Target: a putative restriction endonuclease domain-containing protein from Bacteroidota.

Target sequence: MTSDVKFPLTNQELAAIGKDGLVRLPANWDEYWEVLAAAEYRADFYNNEIIASMSYEGDIHSHLASEFGFLLKSIFTDLKSFRVYNSNRPVYIPACKHLKTGVFNSDGMVISLPTTPYEYQKGMTAETTPILLIEILSETTQSYDWGTKLPCYKEIPSLQQIFFIEQSKPKIFVMEREAPNRWVETTLTQAEEAIVIQGQSIPLQKIYRELYF

Starting minibinder: MLRERLKEKLIELMEKYGKEFSNEVLKKIFEELKEEFKDEPEILDFIFPKNLIAIITKNGYFFFSRNLKSKTYSAVFADYDEPPDYLTFKAA

Predicted starting complex, target first:
């Protein structure tokens, strides 16, 4: 028996989302994975808490997630060397900030192959060695992205690029690893400014095409 | 050097225990790795969640896990300043 916790949570319990759009529940490792097995939603784990959002995803968020999914697959074409994932693939980070364990769901991920994912039980896995992660920022959850996810992501040894993508205006925060303990952050705001992935330059104008602010 | 010492010790332990595929084998390996490297100054923590050994170092992570689908043990040495190095061990 792995857990006494019964899931999924009731609709009333899920509707009790905190001010930042997140539900936080004390939980151990096995209880977290029981949520992942039983729930219809994805949840993160950080420092012995389950962290879940039931916020409605807006059309701009969905559009940007689709554009980046297409963009990443069009860049990482060697399927023997790379795999691209959208929002349903967690990353396991054993020693986030101050040696605290995290499991997070990003809005996009690239891994290099081969990979050795963590497997809690058959079919329930999390990646361990991503090379690129993206987050599409929302007003209700961005403090969690900046304050918890980003510092944890920076602890992933394989990770080289992180993009935080504004959905309220054309703006991308680019974080790139320059040395083991050094990340460079650049903020892009002009239409002709570009992110660079695998040597390919992609301007903000292209990324935010067909979006109206 | 820590990466190579971990690799060499892991290979030794897999020769000793690797005929069985179970979390109990992984636990035995974890305890021996922890004892062998307990005084290593580059190691920050030893973590054993179900089906995975994680060793946290100043230079990166060592992961050694069971792959339940393929019934293999897999290791990755994921250092900040070197490409990841992967090993796979077939269970008996």
């Amino acid at each position: 028996m792995t857990s006494d916790v019964k899931f999924p949570l009731t609709n009333q319990e899920l509707a009790a989302i905190g001010k930042d759009g997140l539900v936080r529940l004390p939980a151990n490792w096995d209880e977290y994975w029981e949520v992942l097995a039983a729930a219809e939603y994805r949840a993160d784990f950080y420092n012995n808490e389950i962290i879940a959002s039931m916020s409605y995803e807006g059309d701009i968020h969905s559009h940007l997630a689709s554009e980046f999914g297409f963009l990443l697959k069009s860049i990482f074409t060697d399927l023997k060397s790379f795999r691209v994932y959208n929002s349903n693939r967690p990353v396991y980070i054993p020693a986030c900030k101050h040696l605290k364990t995290g499991v997070f769901n990003s809005d996009g991920m690239v891994i290099s192959l081969p990979t050795t994912p963590y497997e809690y039980q058959k079919g329930m896995t999390a990646e361990t060695t991503p090379i690129l992660l993206i987050e599409i920022l929302s007003e209700t959850t961005q403090s969690y992205d900046w304050g918890t996810k980003l510092p944890c992501y920076k602890e992933i040894p394989s990770l080289q690029q992180i993009f935080f993508i504004e959905q309220s205006k054309p703006k991308i925060f680019v974080m790139e690893r320059e040395a083991p303990n050094r990340w460079v952050e650049t903020t892009l705001t002009q239409a002709e400014e570009a992110i660079v992935i695998q040597g390919q330059s992609i301007p903000l104008q292209k990324i935010y095409r067909e979006l109206y602010f | 050097m820590l990466r190579e010492r971990l690799k060499e010790k892991l290979i030794e332990l897999m020769e000793k225990y690797g005929k069985e595929f179970s979390n109990e084998v992984l636990k035995k390996i974890f305890e021996e790795l922890k004892e062998e490297f307990k005084d290593e100054p580059e190691i920050l923590d030893f973590i054993f969640p179900k089906n995975l050994i994680a060793i946290i170092t100043k230079n990166g992570y060592f992961f050694f896990s069971r792959n339940l689908k393929s019934k293999t043990y897999s290791a990755v040495f994921a250092d900040y300043d070197e490409p990841p190095d992967y090993l796979t061990f077939k269970a008996a």

All structures and outcomes here were computed, and none was confirmed by experiment.

## Trial 1

Incorporating L44M, P49V, G60Y and Y86T was predicted to reduce affinity sharply against the starting binder, which remained the template (the best design so far). Binder P49 had packed against target W29 and Y118, and binder Y86 against target P114 and T115. Threonine probably could not cover the same surface, but the variant had no reliable pose and no single mutation could be blamed.

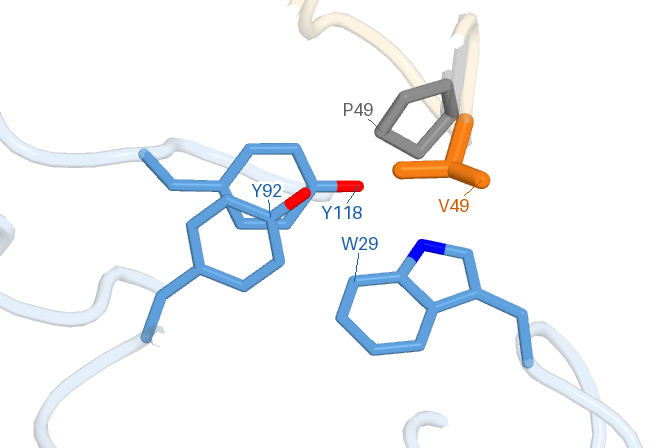
P49V near target W29, Y92 and Y118, with the variant overlaid on the earlier pose (old side chain gray, new orange, target residues blue). Each close-up shows one of several predicted models, with close polar atoms joined by dashes; a bond that most other predictions lack is treated as absent in the text.

## Trial 2

K50P, applied to the template, yielded a looser predicted binder and was dropped. The loop residue kept its backbone hydrogen bond to target Y118, presumably through the carbonyl, while its packing shifted from target Y120 to W29. The proline ring may have been a poor exchange for lysine's reach to Y120.

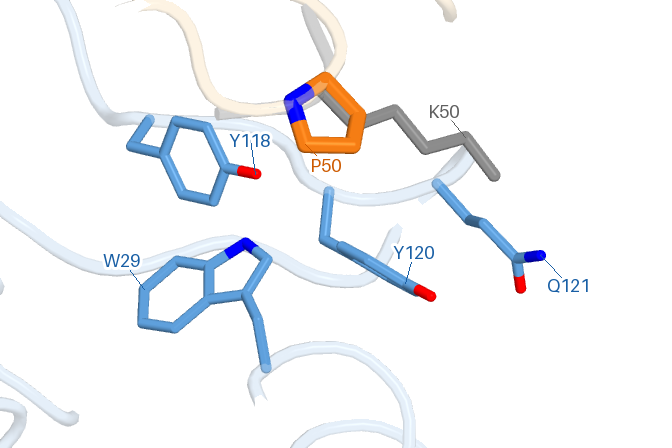
K50P with target W29, Y118, Y120 and Q121.

## Trial 3

Following L68P, the modelled complex showed severely impaired binding. The loop leucine had made a backbone hydrogen bond to target E119 and packed against E119, Q121 and K122. Proline has no amide hydrogen to donate, so it may have broken that bond with nothing to replace it. The pose was too uncertain to tell, and the template stood.

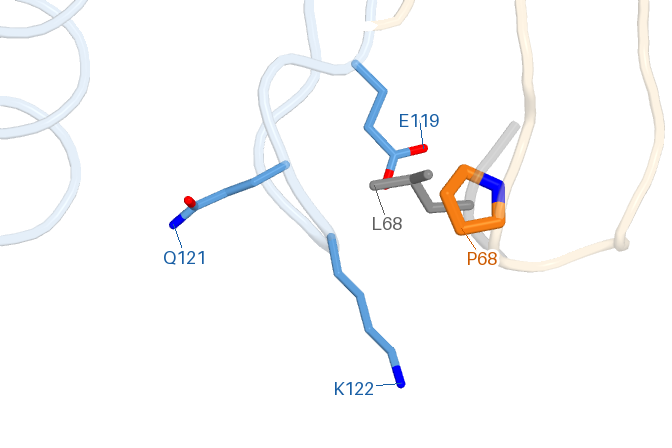
L68P with target E119, Q121 and K122.

## Trial 4

The D45K variant lost predicted affinity and was set aside. On the first strand, aspartate had only grazed target L99, whereas lysine hydrogen-bonded to its backbone. However, binder Y61 lost its hydrogen bond to target A95, and binder S74 its packing on target T116. The new bond apparently did not repay those losses.

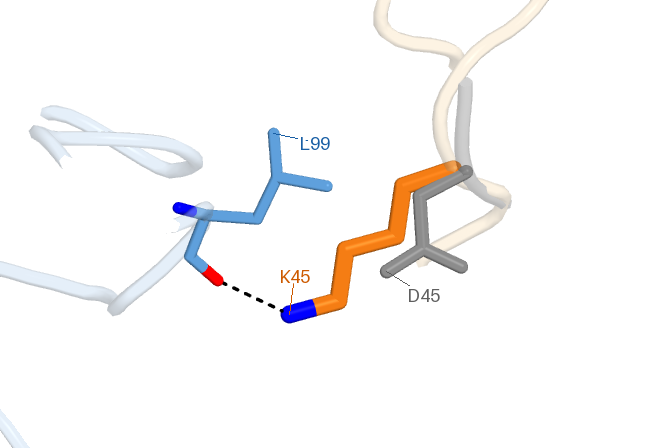
D45K with target L99.

## Trial 5

With L52F, the binder was predicted to bind far less strongly, and the template was retained. The second-strand leucine had packed against target Y92 and Y118, while the variant could not be placed with confidence. Phenylalanine is also hydrophobic, which suggested that size and shape mattered beside these tyrosines.

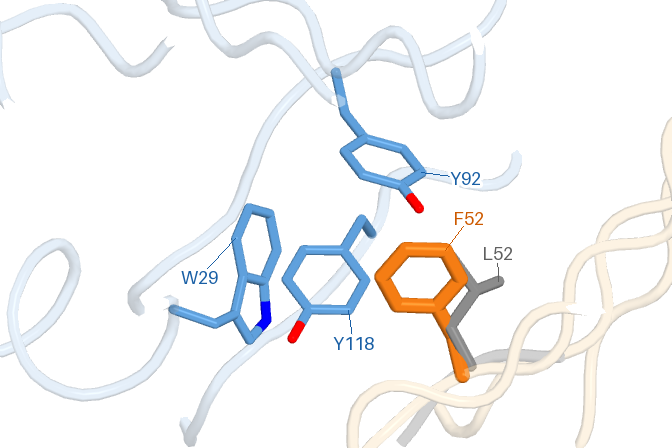
L52F, overlaid on the earlier pose, with target W29, Y92 and Y118.

## Trial 6

Incorporating A54L, I56G, L68E and D79E greatly reduced predicted affinity, so none was kept. Glycine removed the second-strand side chain that had packed on target P94 and A95, and glutamate put an acid where binder L68 had rested against target E119. Either could have hurt, but no dependable pose emerged and the effects could not be separated.

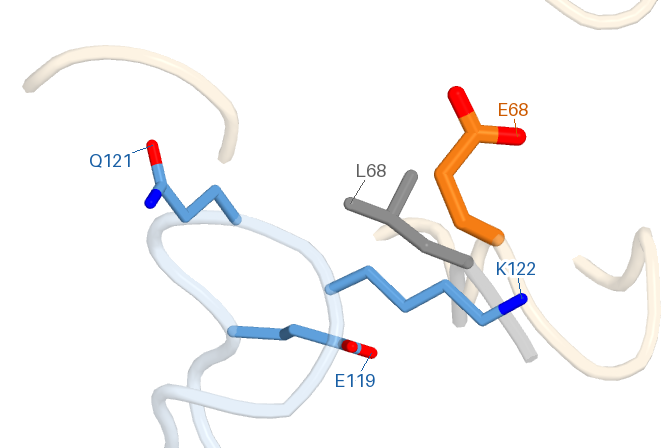
L68E, overlaid on the earlier pose, with target E119, Q121 and K122.

## Trial 7

S65N yielded a tighter predicted binder and became the template. On the third strand, serine had lightly touched target T116 and P117, and asparagine also brushed Y118. A slightly longer polar side chain may have suited the edge of this target loop, but such faint contacts did not explain the gain.

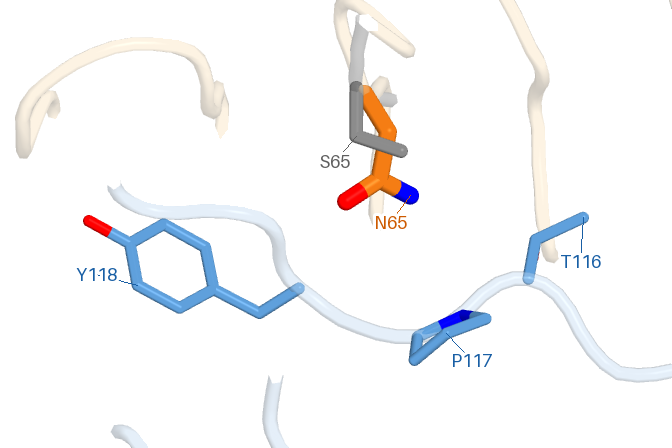
S65N with target T116, P117 and Y118.

## Trial 8

Following Y61R, predicted binding was badly impaired, and the S65N template stood. The third-strand tyrosine had packed against target P94 and P157 and hydrogen-bonded to the backbone of A95 and E155. Aromatic rings pack well on prolines, and a flexible, charged arginine probably could not fill that role. No credible pose was found.

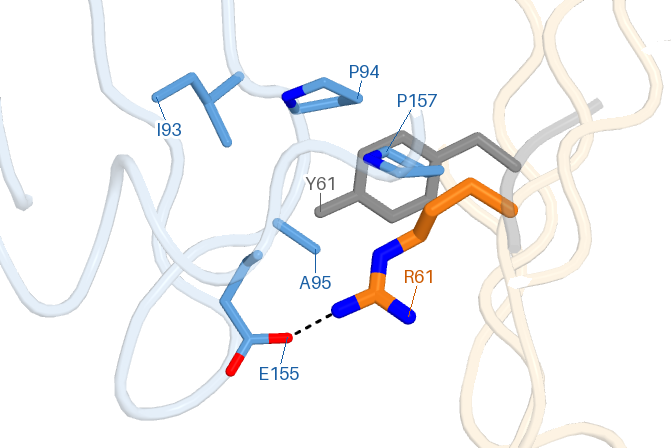
Y61R with target I93, P94, A95, E155 and P157.

## Trial 9

The variant carrying L52W, N65D, K69D and S74D lost much of its predicted affinity and was discarded. Tryptophan put a still larger ring at the leucine site beside target Y92 and Y118. The aspartates added negative charge near target T116–E119, with position 69 next to the acidic E119. Crowding and repulsion were both plausible, but the complex was too uncertain to distinguish them.

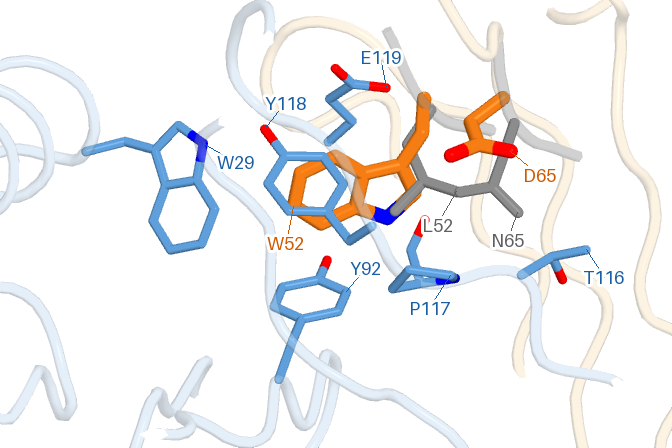
L52W and N65D, overlaid on the earlier pose, with target W29, Y92 and T116–E119.

## Trial 10

With N51M, G60T, K69R and S74A, the binder was expected to bind much less strongly, leaving the template unchanged. Binder N51 had hydrogen-bonded from its loop to the backbone of target E119 and Y120, a role methionine is poorly equipped for. Binder S74 had packed on target T116. The variant lacked a trustworthy pose, and no mutation was isolated as the cause.

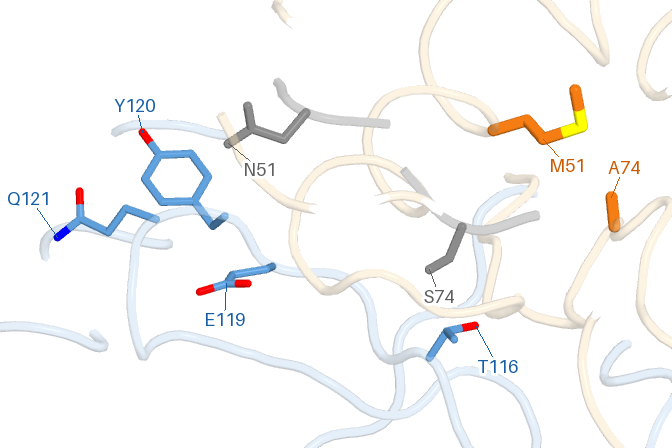
N51M and S74A, overlaid on the earlier pose, with target T116, E119, Y120 and Q121.

## Trial 11

Incorporating L68E alone cut predicted affinity steeply, and it was rejected. Leucine's backbone bond to target E119 and its packing on E119, Q121 and K122 gave way to no lasting contact, perhaps because the two glutamates repelled each other. New contacts from binder P49, A54 and N65, to target Y118, P94 and P117 respectively, did not compensate.

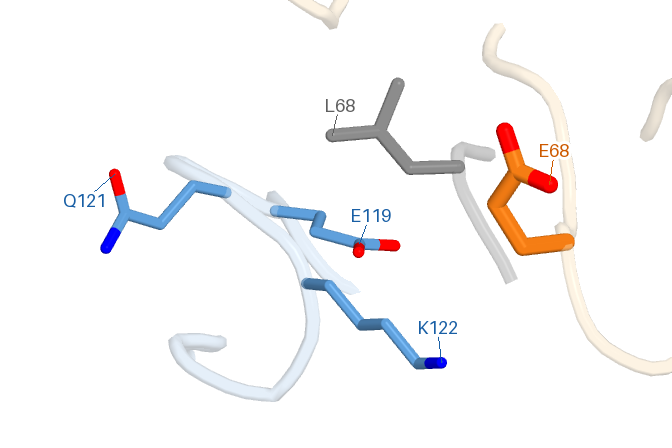
L68E with target E119, Q121 and K122.

## Trial 12

K50P, L68P, K69S and Y80R, applied together, yielded a tighter predicted binder, which became the template. Binder P50 packed on both target W29 and Y120 and kept the backbone bond to Y118. Binder P68 still packed on target E119 and K122 but made no backbone bond. That role passed to binder S69, which hydrogen-bonded to target E119 through both backbone and side chain, and to the G123 backbone, where lysine had only skimmed E119.

In another loop, binder R80 preserved tyrosine's bond to the target E155 backbone and its packing on P157 and P180. It added a salt bridge to E155, though it sat near the like-charged R177. Both prolines had been unfavorable alone, so context evidently mattered. S69 may have made up for the bond missing at P68, but no mutation could be credited individually.

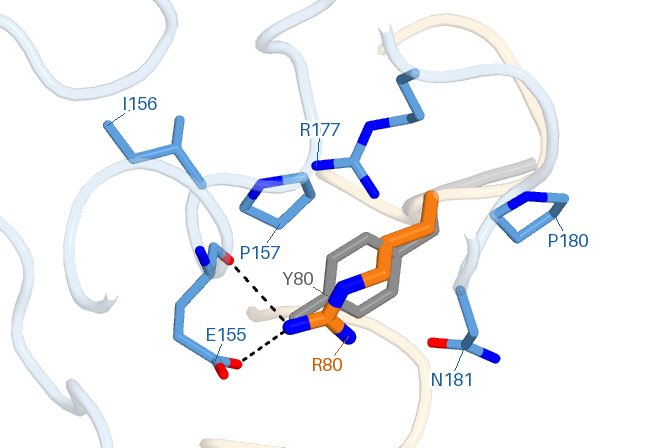
Y80R with target E155, I156, P157, R177, P180 and N181.

## Trial 13

Following D81V, the complex showed essentially unchanged predicted binding, and the template kept its aspartate. Both side chains packed on target P180, suggesting that this loop contact did not depend on charge.

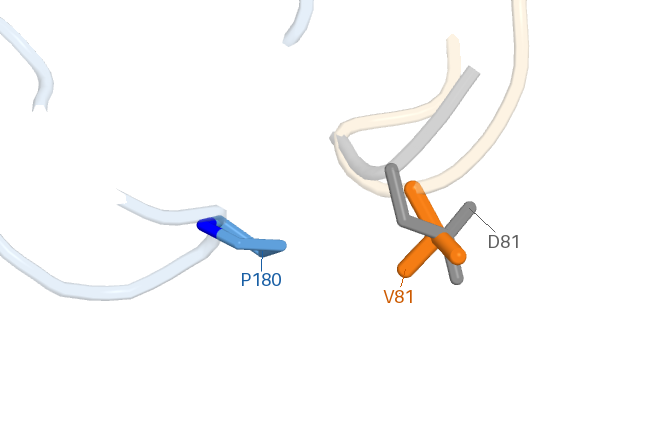
D81V with target P180.

## Trial 14

The P68A variant lost predicted affinity and was not adopted. Alanine restored the backbone hydrogen bond to target E119 but gave up proline's packing on E119 and K122. With binder S69 already bonded to E119, packing or loop rigidity seemed to be worth more than the recovered bond.

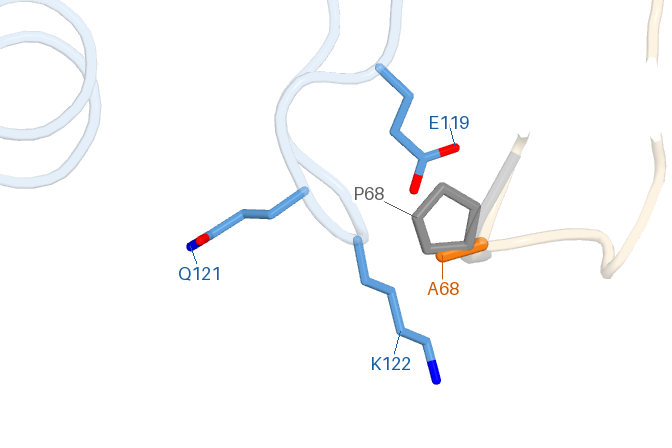
P68A with target E119, Q121 and K122.

## Trial 15

With A78L, the binder was predicted to bind about as strongly, so alanine stayed. On the fourth strand, leucine kept the packing on target P157 and also reached T129, while binder S74 lost its packing on target T116. The gain and loss may have cancelled.

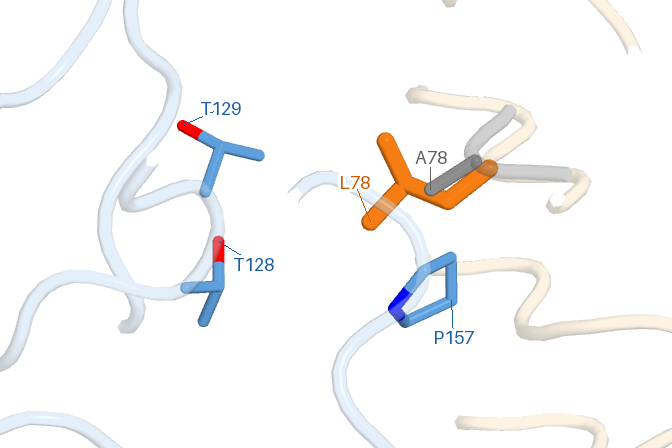
A78L with target T128, T129 and P157.

## Trial 16

Incorporating L44N, L52R, Y61Q and P68Y reduced predicted affinity markedly, and the template stood. Binder N44 lost leucine's faint contact with target L99, but the other new residues all engaged the target. R52 still packed on target Y92 and Y118, reached T128 and bonded to the T116 backbone. Q61 still packed on target P94 and P157 and bonded to the E155 backbone, while Y68 lay along target E119–K122.

Binder S74 and A78 lost their packing, but the contacts did not clearly account for so large a drop. Polar replacements for L52 and Y61 may have been costly to bury, though neither was tested alone.

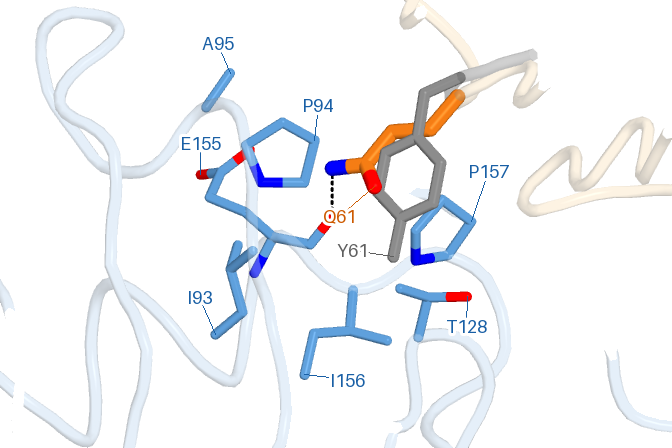
Y61Q with target I93, P94, A95, T128, E155, I156 and P157.

## Trial 17

I56V, N67T, R80K and D81E together yielded a binder predicted to be roughly equivalent to the template, and they were not carried forward. The smaller V56 kept packing on target A95 but lost P94, while T67 packed on target E119, which asparagine had only brushed. K80 retained the salt bridge to target E155, lost the bond to its backbone, bonded to N181 and avoided the close approach to R177. E81 still packed on target P180. With binder P68 and S69 also losing contacts to target K122 and G123, gains and losses appeared to balance.

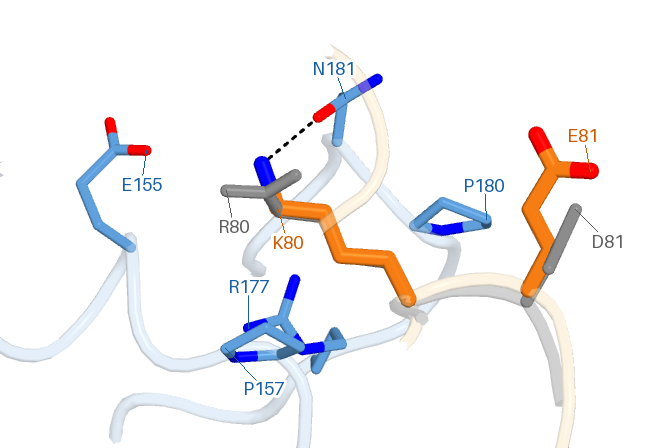
R80K and D81E with target E155, P157, R177, P180 and N181.

## Final design

The best design came from trial 12 and carried K50P, S65N, L68P, K69S and Y80R. Its interface was modelled with confidence, and it was predicted to bind far better than the starting binder.

Final sequence: MLRERLKEKLIELMEKYGKEFSNEVLKKIFEELKEEFKDEPEILDFIFPPNLIAIITKNGYFFFNRNPSSKTYSAVFADRDEPPDYLTFKAA

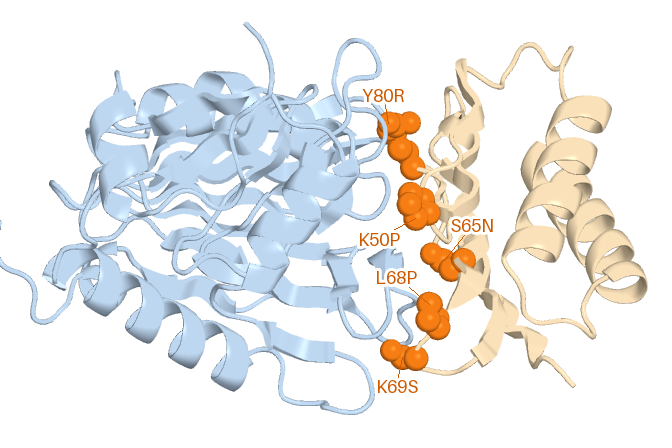
The final complex, with the target pale blue, the binder pale orange and side chains that differ from the start as orange spheres.

## What the predictions favored

The predictions favored a close hydrophobic fit on the target's tyrosines and prolines: leucine at binder position 52 against target Y92 and Y118, and tyrosine at 61 against target P94 and P157. Binder I47, I56 and F63 also covered target P94, binder P49 and P50 met target W29, and binder Y86 lay along target P114–T116.

Along target P117–G123, they favored backbone hydrogen bonds from binder positions 50, 51 and 69, asparagine at 65, and a nonpolar residue at 68. Leucine served there initially, while proline, like that at 50, was favored only in the combination that included S69. That combination also placed a positive side chain at 80 against target E155. Positions 78 and 81 tolerated substitution without benefit.

The changes to avoid were aromatic bulk at 52, arginine at 61, an acid or alanine at 68, lysine at 45, and either new proline on its own.